The binder covered a largely helical patch on a DUF1904 domain-containing protein from Clostridium, together with the loop that follows the main helix. The patch mixed small and hydrophobic residues with charged ones. The binder, a nanobody, met it mostly through CDR2 and the neighbouring framework.

Target sequence: MPQIKIRGLKESEVCKISKDMVDELQTLLKCPREYFTIELIPTTLIKDGEVVAPYAFVEIGWFDRGQQTQDMVAGIVTKHVLETGHESVDIMFTAFKESSYYENGMHF

Starting nanobody: EVQLVESGGGLVQPGGSLRLSCAASGGTSDIYFMGWFRQAPGKEREFVAAILYITGILAYADSVKGRFTISADNSKNTAYLQMNSLKPEDTAVYYCAKKEIGSSFDWGQGTLVTVSS

Here is the predicted structure of the unmutated complex.
Amino acid sequence: MPQIKIRGLKESEVCKISKDMVDELQTLLKCPREYFTIELIPTTLIKDGEVVAPYAFVEIGWFDRGQQTQDMVAGIVTKHVLETGHESVDIMFTAFKESSYYENGMHF
Amino acid sequence: EVQLVESGGGLVQPGGSLRLSCAASGGTSDIYFMGWFRQAPGKEREFVAAILYITGILAYADSVKGRFTISADNSKNTAYLQMNSLKPEDTAVYYCAKKEIGSSFDWGQGTLVTVSS
Repeated sequence: MPQIKIRGLKESEVCKISKDMVDELQTLLKCPREYFTIELIPTTLIKDGEVVAPYAFVEIGWFDRGQQTQDMVAGIVTKHVLETGHESVDIMFTAFKESSYYENGMHF
Repeated sequence: EVQLVESGGGLVQPGGSLRLSCAASGGTSDIYFMGWFRQAPGKEREFVAAILYITGILAYADSVKGRFTISADNSKNTAYLQMNSLKPEDTAVYYCAKKEIGSSFDWGQGTLVTVSS
């Protein structure tokens, strides 16, 4: 159930990388393709009263699969984002708690 | 203190090859990111290639895929960029960059690559 939220990229960039990135993630995670969601979140970044250029930032919500798998997911996402021409990307993982995630009124 | 020194730049004809080196000193062997960026006159700096050390994943800008190869010799704390099939649009100052956990990027001073007949 990887939920991928992307900030600081253009829609065209996200569309360009989405298929190949999900292919690699699916090969690694071996979960149904419909479990992957990608959202592009429009962001206005403010620093000290000024609008500043956004930077590439990716949030990944998922059910935790250990540090080694998490490192590989981060590496795959980092590769694809850098290949769009961005100089860096920050990635943050949020592990879902099964009892806090509901589908049709039932938690996992 | 980490210092990065690029070398191997120069003038080359279209279709030619160059090999850039980036020697790191004063840092540790625990590199998370080592990569190359370039800046052509009047343009913004752009990503070229990187090694993501935790995973061993290699990343390349679309404009250089199939022509450039990044590698490293960890015993010498040195990264290399092999540049083949060079084009005039590859003309730029090439910067080496390194990142360790919890720090900002360290940047070299750059090496000029000119591709011209």

Every structure and outcome here reflects a prediction model's view of the interface, and none was measured in a lab. Residues are numbered sequentially along each chain, not by an antibody scheme. Each mutant was made from and compared with the working design, the best one up to that point, which at first was the starting nanobody.

## Mutant 1: position 57

The substitution was I to H at position 57, in CDR2, where isoleucine rested against target G75, I76 and K79. The mutant was predicted to be the weaker binder and was set aside. It could not be placed reliably on the target. A polar ring probably suited this hydrophobic stretch of helix less well than an aliphatic side chain.

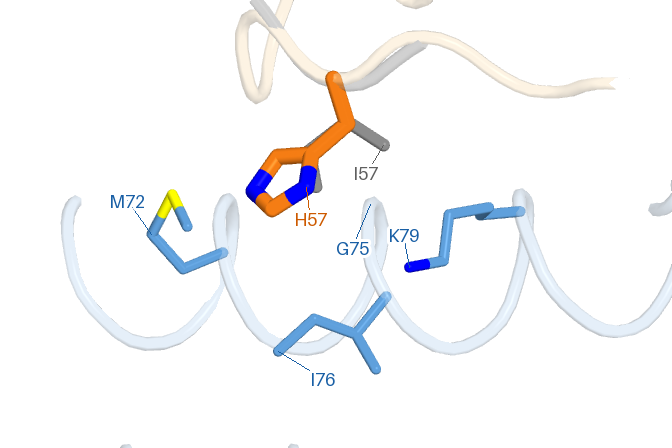
I to H at position 57, overlaid on the earlier pose near target G75, I76 and K79, with the old side chain gray, the new one orange and target residues blue. Dashes in these pictures mark polar contacts in a single prediction; the text goes by what most predictions agree on, which may be fewer bonds.

## Mutant 2: positions 55, 59 and 105

This mutant combined T to H at position 55, A to N at position 59 and F to P at position 105. In CDR2, T55 had touched target D71 and M72, and A59 target K79 and E83; in CDR3, F105 had touched target S88. The substitutions made predicted binding worse. No dependable arrangement emerged, and the loss could not be assigned to any one change.

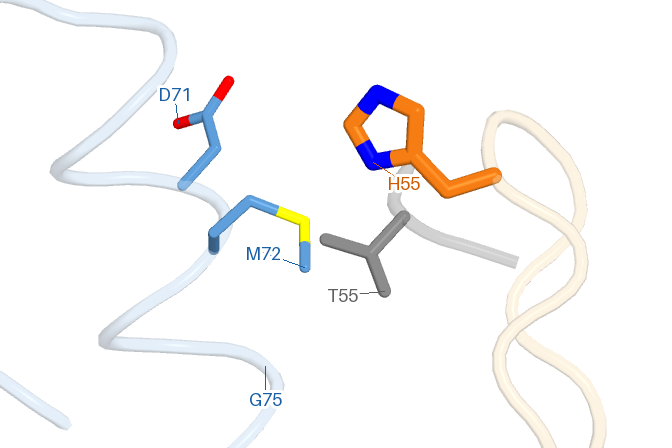
T to H at position 55, overlaid on the earlier pose near target D71, M72 and G75.

## Mutant 3: position 52

L to N at position 52 replaced a CDR2 leucine lying against target G75, T78 and K79. Binding was expected to weaken, and the mutant's placement was uncertain. Glycine leaves an exposed spot on a helix, which the shorter, polar asparagine probably covered less well than leucine.

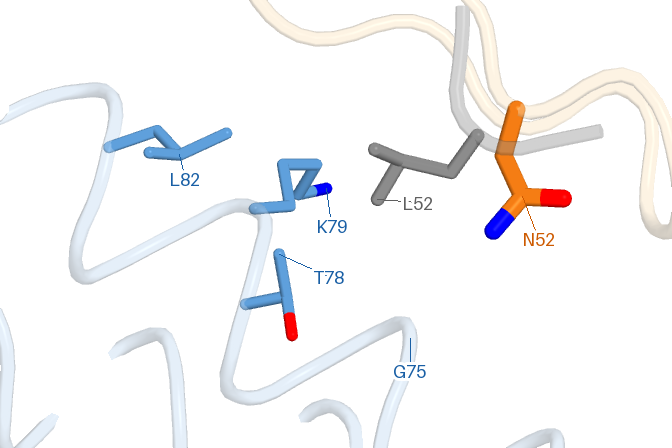
L to N at position 52, overlaid on the earlier pose near target G75, T78 and K79.

## Mutant 4: positions 33, 52 and 57

The substitutions were F to Q at position 33, L to Y at position 52 and I to M at position 57. F33, in CDR1, had touched target L82, while L52 and I57 shared the helix surface around target G75 and K79. The complex was predicted to form less readily, with no clear binding geometry. Several hydrophobic contacts had been altered together, so their effects could not be separated.

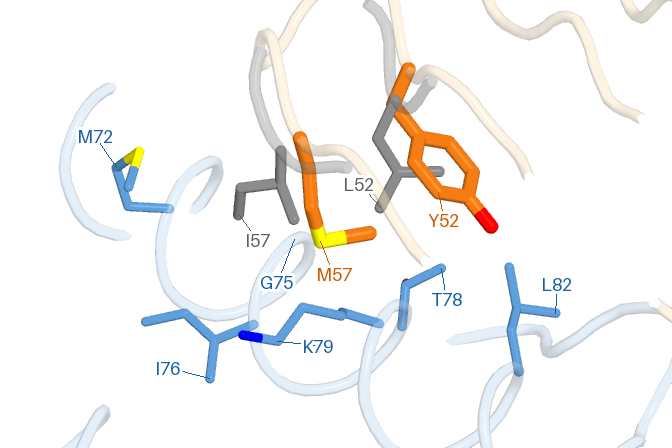
I to M at position 57 and L to Y at position 52, overlaid on the earlier pose near target G75, I76, T78 and K79.

## Mutant 5: position 59

A to T at position 59 enlarged a residue tucked against target K79 and E83. Carrying it, the binder was impaired in predicted binding and had no well-defined position on the target. There was probably too little room here for even a small branched side chain.

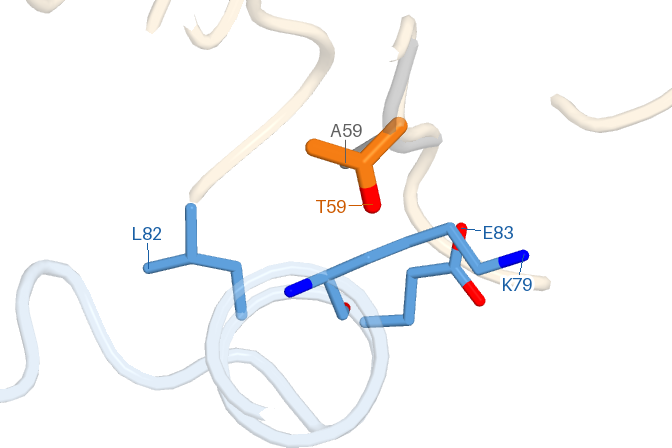
A to T at position 59, overlaid on the earlier pose near target K79, L82 and E83.

## Mutant 6: positions 54, 58 and 59

CDR2 received I to H at position 54, L to Y at position 58 and A to H at position 59. I54 had touched target D71; L58 had only grazed target K79 and E83, where A59 sat. The mutant underperformed the working design in predicted binding and could not be docked with confidence. Crowding at position 59 would fit the threonine result, though the other changes may have contributed.

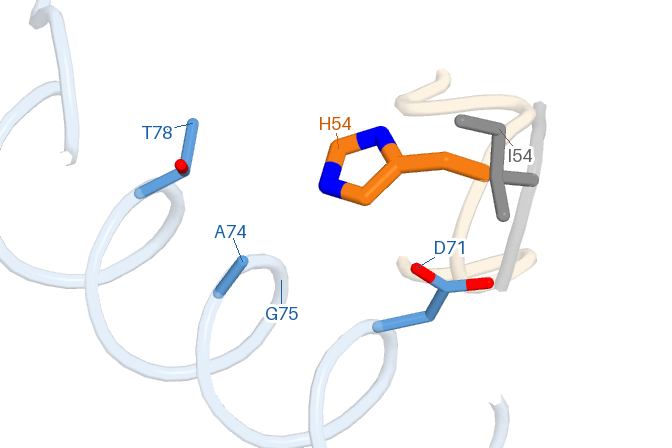
I to H at position 54, overlaid on the earlier pose near target D71, A74 and G75.

## Mutant 7: position 105

F to R at position 105 replaced the CDR3 ring that leaned on target S88. This mutant was predicted to be the stronger binder and became the working design. R105 formed a hydrogen bond to the backbone of target E87. A long, positively charged hydrogen-bond donor probably suited this polar, acidic loop better than phenylalanine did.

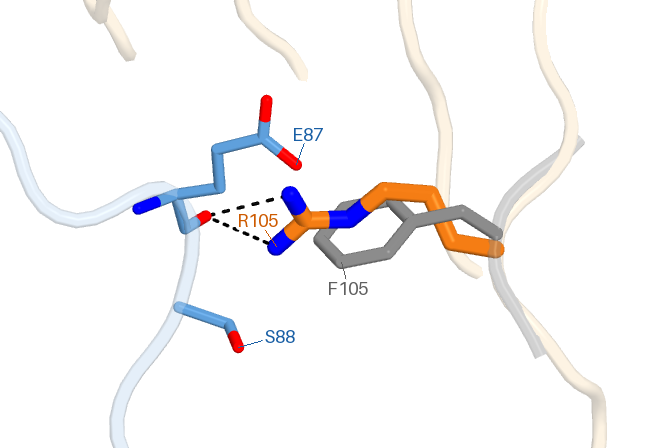
F to R at position 105, with target E87 and S88.

## Mutant 8: positions 33, 52 and 58

The substitutions were F to V at position 33, L to I at position 52 and L to V at position 58. In the working design, F33 brushed target L82, L52 lay against target G75 and T78, and L58 brushed target K79 and E83. The changes made computed binding worse.

I52 and V58 kept those contacts, but V33 had no lasting one. Binder R105 gained packing and a salt bridge with target E87, while binder F47 lost target E83 and G85, and binder I54 lost target D71. The beta-branched replacements may have shifted how the binder sat.

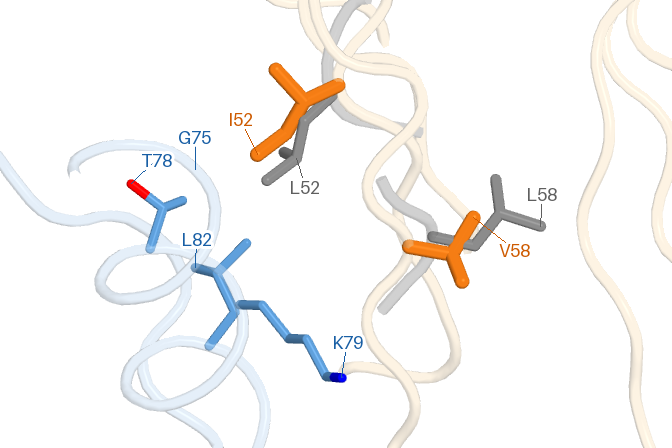
L to I at position 52 and L to V at position 58, with target G75, T78, K79 and L82.

## Mutant 9: positions 52 and 59

L to V at position 52 shortened the side chain over target G75 and T78, and A to M at position 59 lengthened the one against target K79 and E83. Binding was expected to weaken greatly, and no convincing complex was found. A gap at one site, crowding at the other, or both could have been responsible.

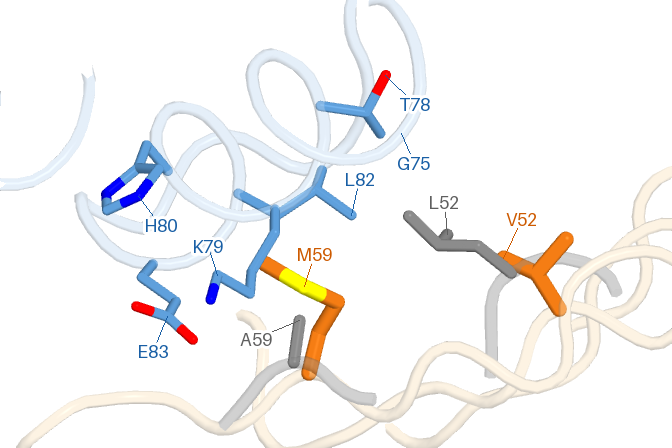
A to M at position 59 and L to V at position 52, overlaid on the earlier pose near target G75, T78, K79 and E83.

## Mutant 10: positions 101 and 103

I to R at position 101 and S to R at position 103 changed CDR3 residues that had no consistent contact with the target. The complex was predicted to form more readily, and both substitutions were carried forward. Neither arginine settled against the target, so contacts did not explain the gain. Long-range attraction to an overall acidic target was one possibility.

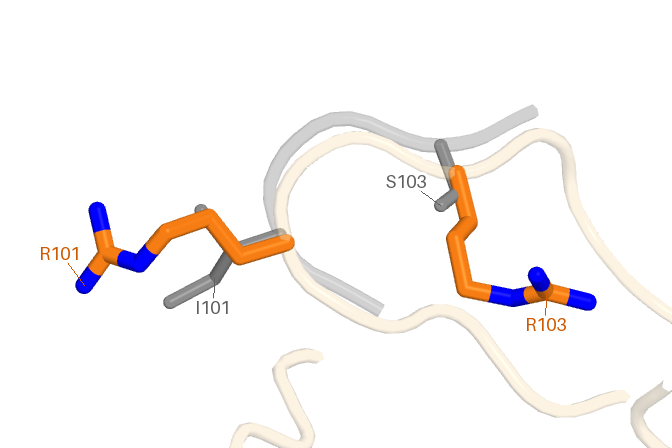
I to R at position 101 and S to R at position 103, with no target residue close enough to draw.

## Mutant 11: positions 52, 54 and 105

This mutant carried L to M at position 52, I to F at position 54 and R to Y at position 105. L52 had touched target G75 and T78, I54 had touched target D71, and R105 had bonded to the backbone of target E87. Predicted binding was impaired.

All those contacts survived, and M52 also reached target K79. Binder F33 gained contact with target L82, and binder I57 with target M72. The contacts did not account for the decline, although losing a positive charge near target E87 might have mattered.

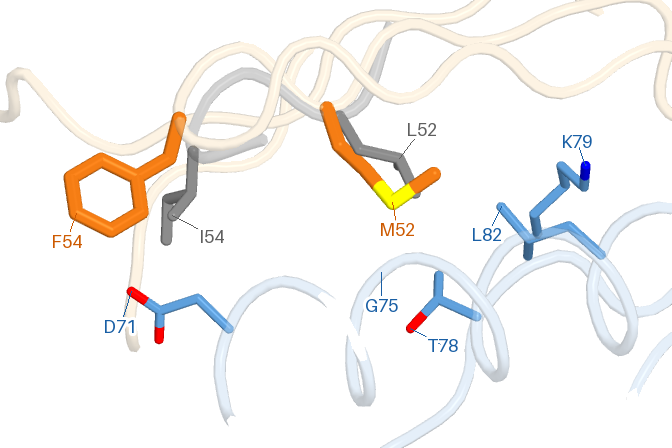
L to M at position 52 and I to F at position 54, with target D71, G75, T78 and K79.

## Mutant 12: position 52

L to Y at position 52, this time alone, replaced the leucine over target G75 and T78. The mutant fell far short of the working design in predicted binding, and its placement was unreliable. The rigid ring was probably too bulky. Together with the asparagine result, this suggested that both size and hydrophobicity mattered here.

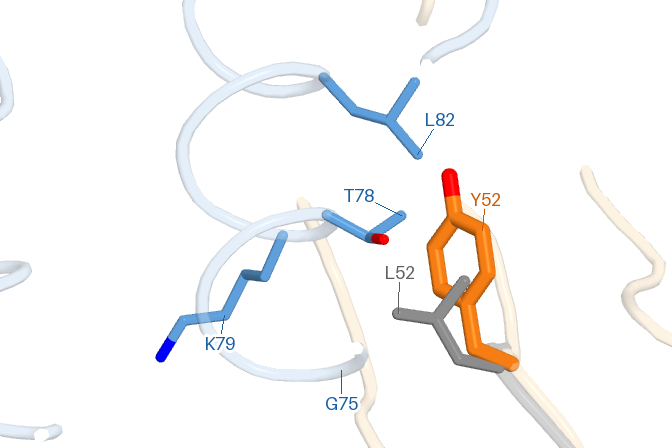
L to Y at position 52, overlaid on the earlier pose near target G75, T78, K79 and L82.

## Mutant 13: positions 31, 55 and 99

The substitutions were I to T at position 31, T to V at position 55 and K to Q at position 99. Only T55 had held a contact, with target D71 and M72. The mutant was predicted to be about as strong a binder as the working design, which was retained. V55 kept the same partners, and T31 in CDR1 and Q99 in CDR3 gained none. Valine resembles threonine in shape, so the hydroxyl was probably dispensable.

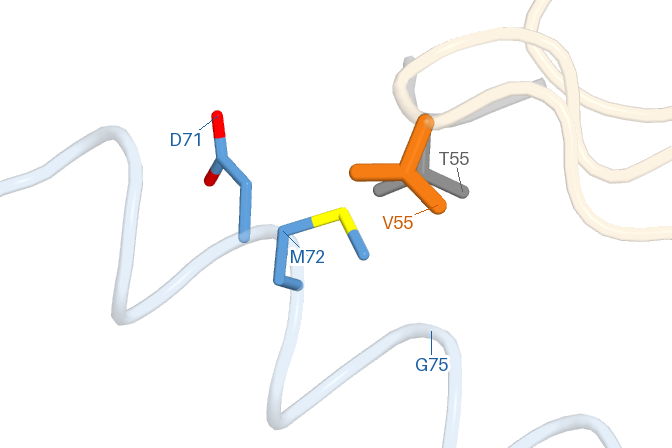
T to V at position 55, with target D71, M72 and G75.

## Mutant 14: position 105

R to F at position 105 restored the starting residue in place of the arginine bonded to the backbone of target E87. This made predicted binding far worse. F105 leaned on target S88 again, its side chain unable to donate the hydrogen bond. Arginine thus seemed to matter at this position even with R101 and R103 nearby on the binder.

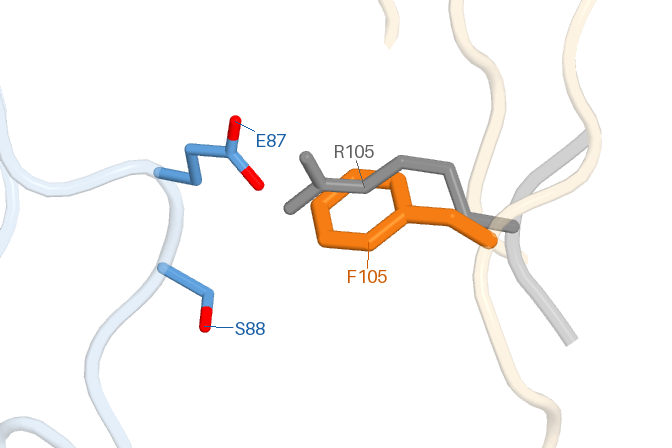
R to F at position 105, with target E87 and S88.

## Mutant 15: positions 29, 99 and 104

S to P at position 29, in CDR1, came with K to Q at position 99 and S to P at position 104, in CDR3. None of the old residues had a persistent target contact. Binding was expected to strengthen, and this mutant became the working design. The new residues made no such contact either, leaving the gain unexplained. The prolines may have stiffened the loops, but neither was tested alone.

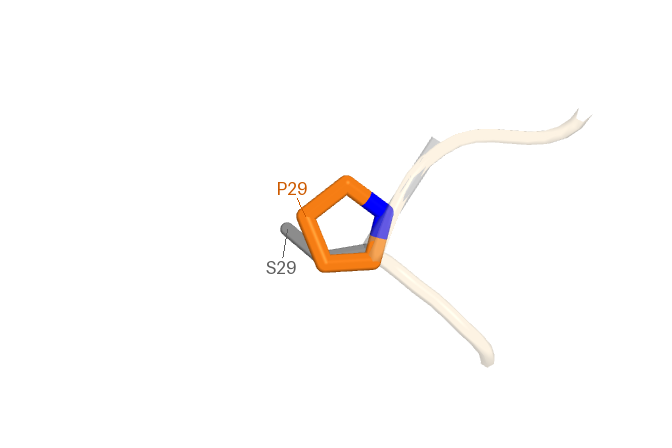
S to P at position 29, with no target residue close enough to draw.

## Mutant 16: positions 32, 54 and 55

The substitutions were Y to I at position 32, I to T at position 54 and T to V at position 55. Y32, in CDR1, had no regular target partner; I54 touched target D71, and T55 touched target D71 and M72. The complex was predicted to form less readily. These contacts were unchanged, and binder L52 added target K79, so the contacts offered no explanation. V55 had appeared tolerated earlier, which tentatively pointed to position 32 or 54.

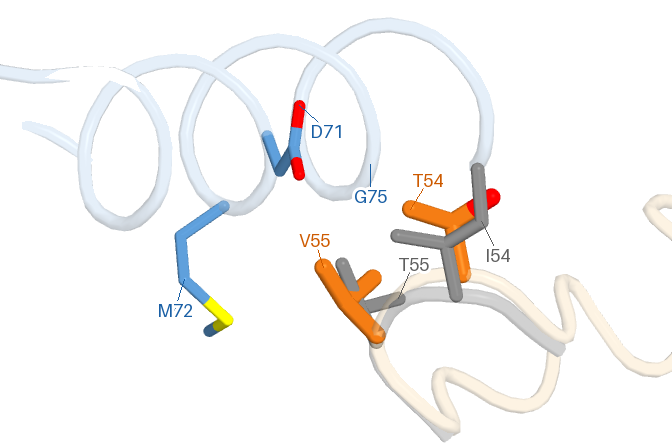
T to V at position 55 and I to T at position 54, with target D71, M72 and G75.

## What the predictions favored

The best design overall was mutant 15: EVQLVESGGGLVQPGGSLRLSCAASGGTPDIYFMGWFRQAPGKEREFVAAILYITGILAYADSVKGRFTISADNSKNTAYLQMNSLKPEDTAVYYCAKQERGRPRDWGQGTLVTVSS

It differed from the start by P29, Q99, R101, R103, P104 and R105. Its predicted binding was far better, although the modelled interface was only moderately confident.

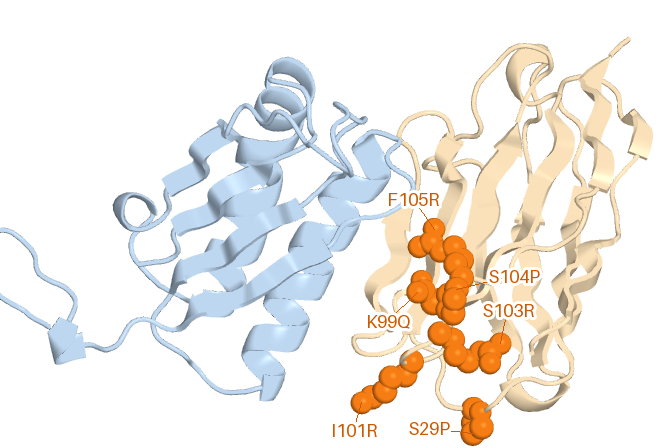
The whole final complex, with the target pale blue, the binder pale orange and side chains that differ from the start as orange spheres.

Along the target helix, the predictions favored the original CDR2: leucine at binder position 52 over target G75 and T78, isoleucine at 57 against target G75, I76 and K79, and a small alanine at 59 against target K79 and E83. Binder I54 and T55 covered the end near target D71, with valine apparently acceptable at 55.

The binder's framework, never varied, supplied the rest of the main interface. F37 touched target E87, F47 covered target L82, E83 and G85, and the Y60 backbone hydrogen-bonded to target E83. R45, D62 and K65 formed salt bridges with target E87, K16 and E83 respectively, though D62 also lay near the like charge of target E83.

In CDR3, the predictions favored arginine at binder position 105, bonded to the target loop's backbone. Further arginines and loop prolines were favored only as parts of combinations. The changes to avoid were asparagine or tyrosine at binder position 52, histidine at 57, added bulk at 59 and phenylalanine at 105.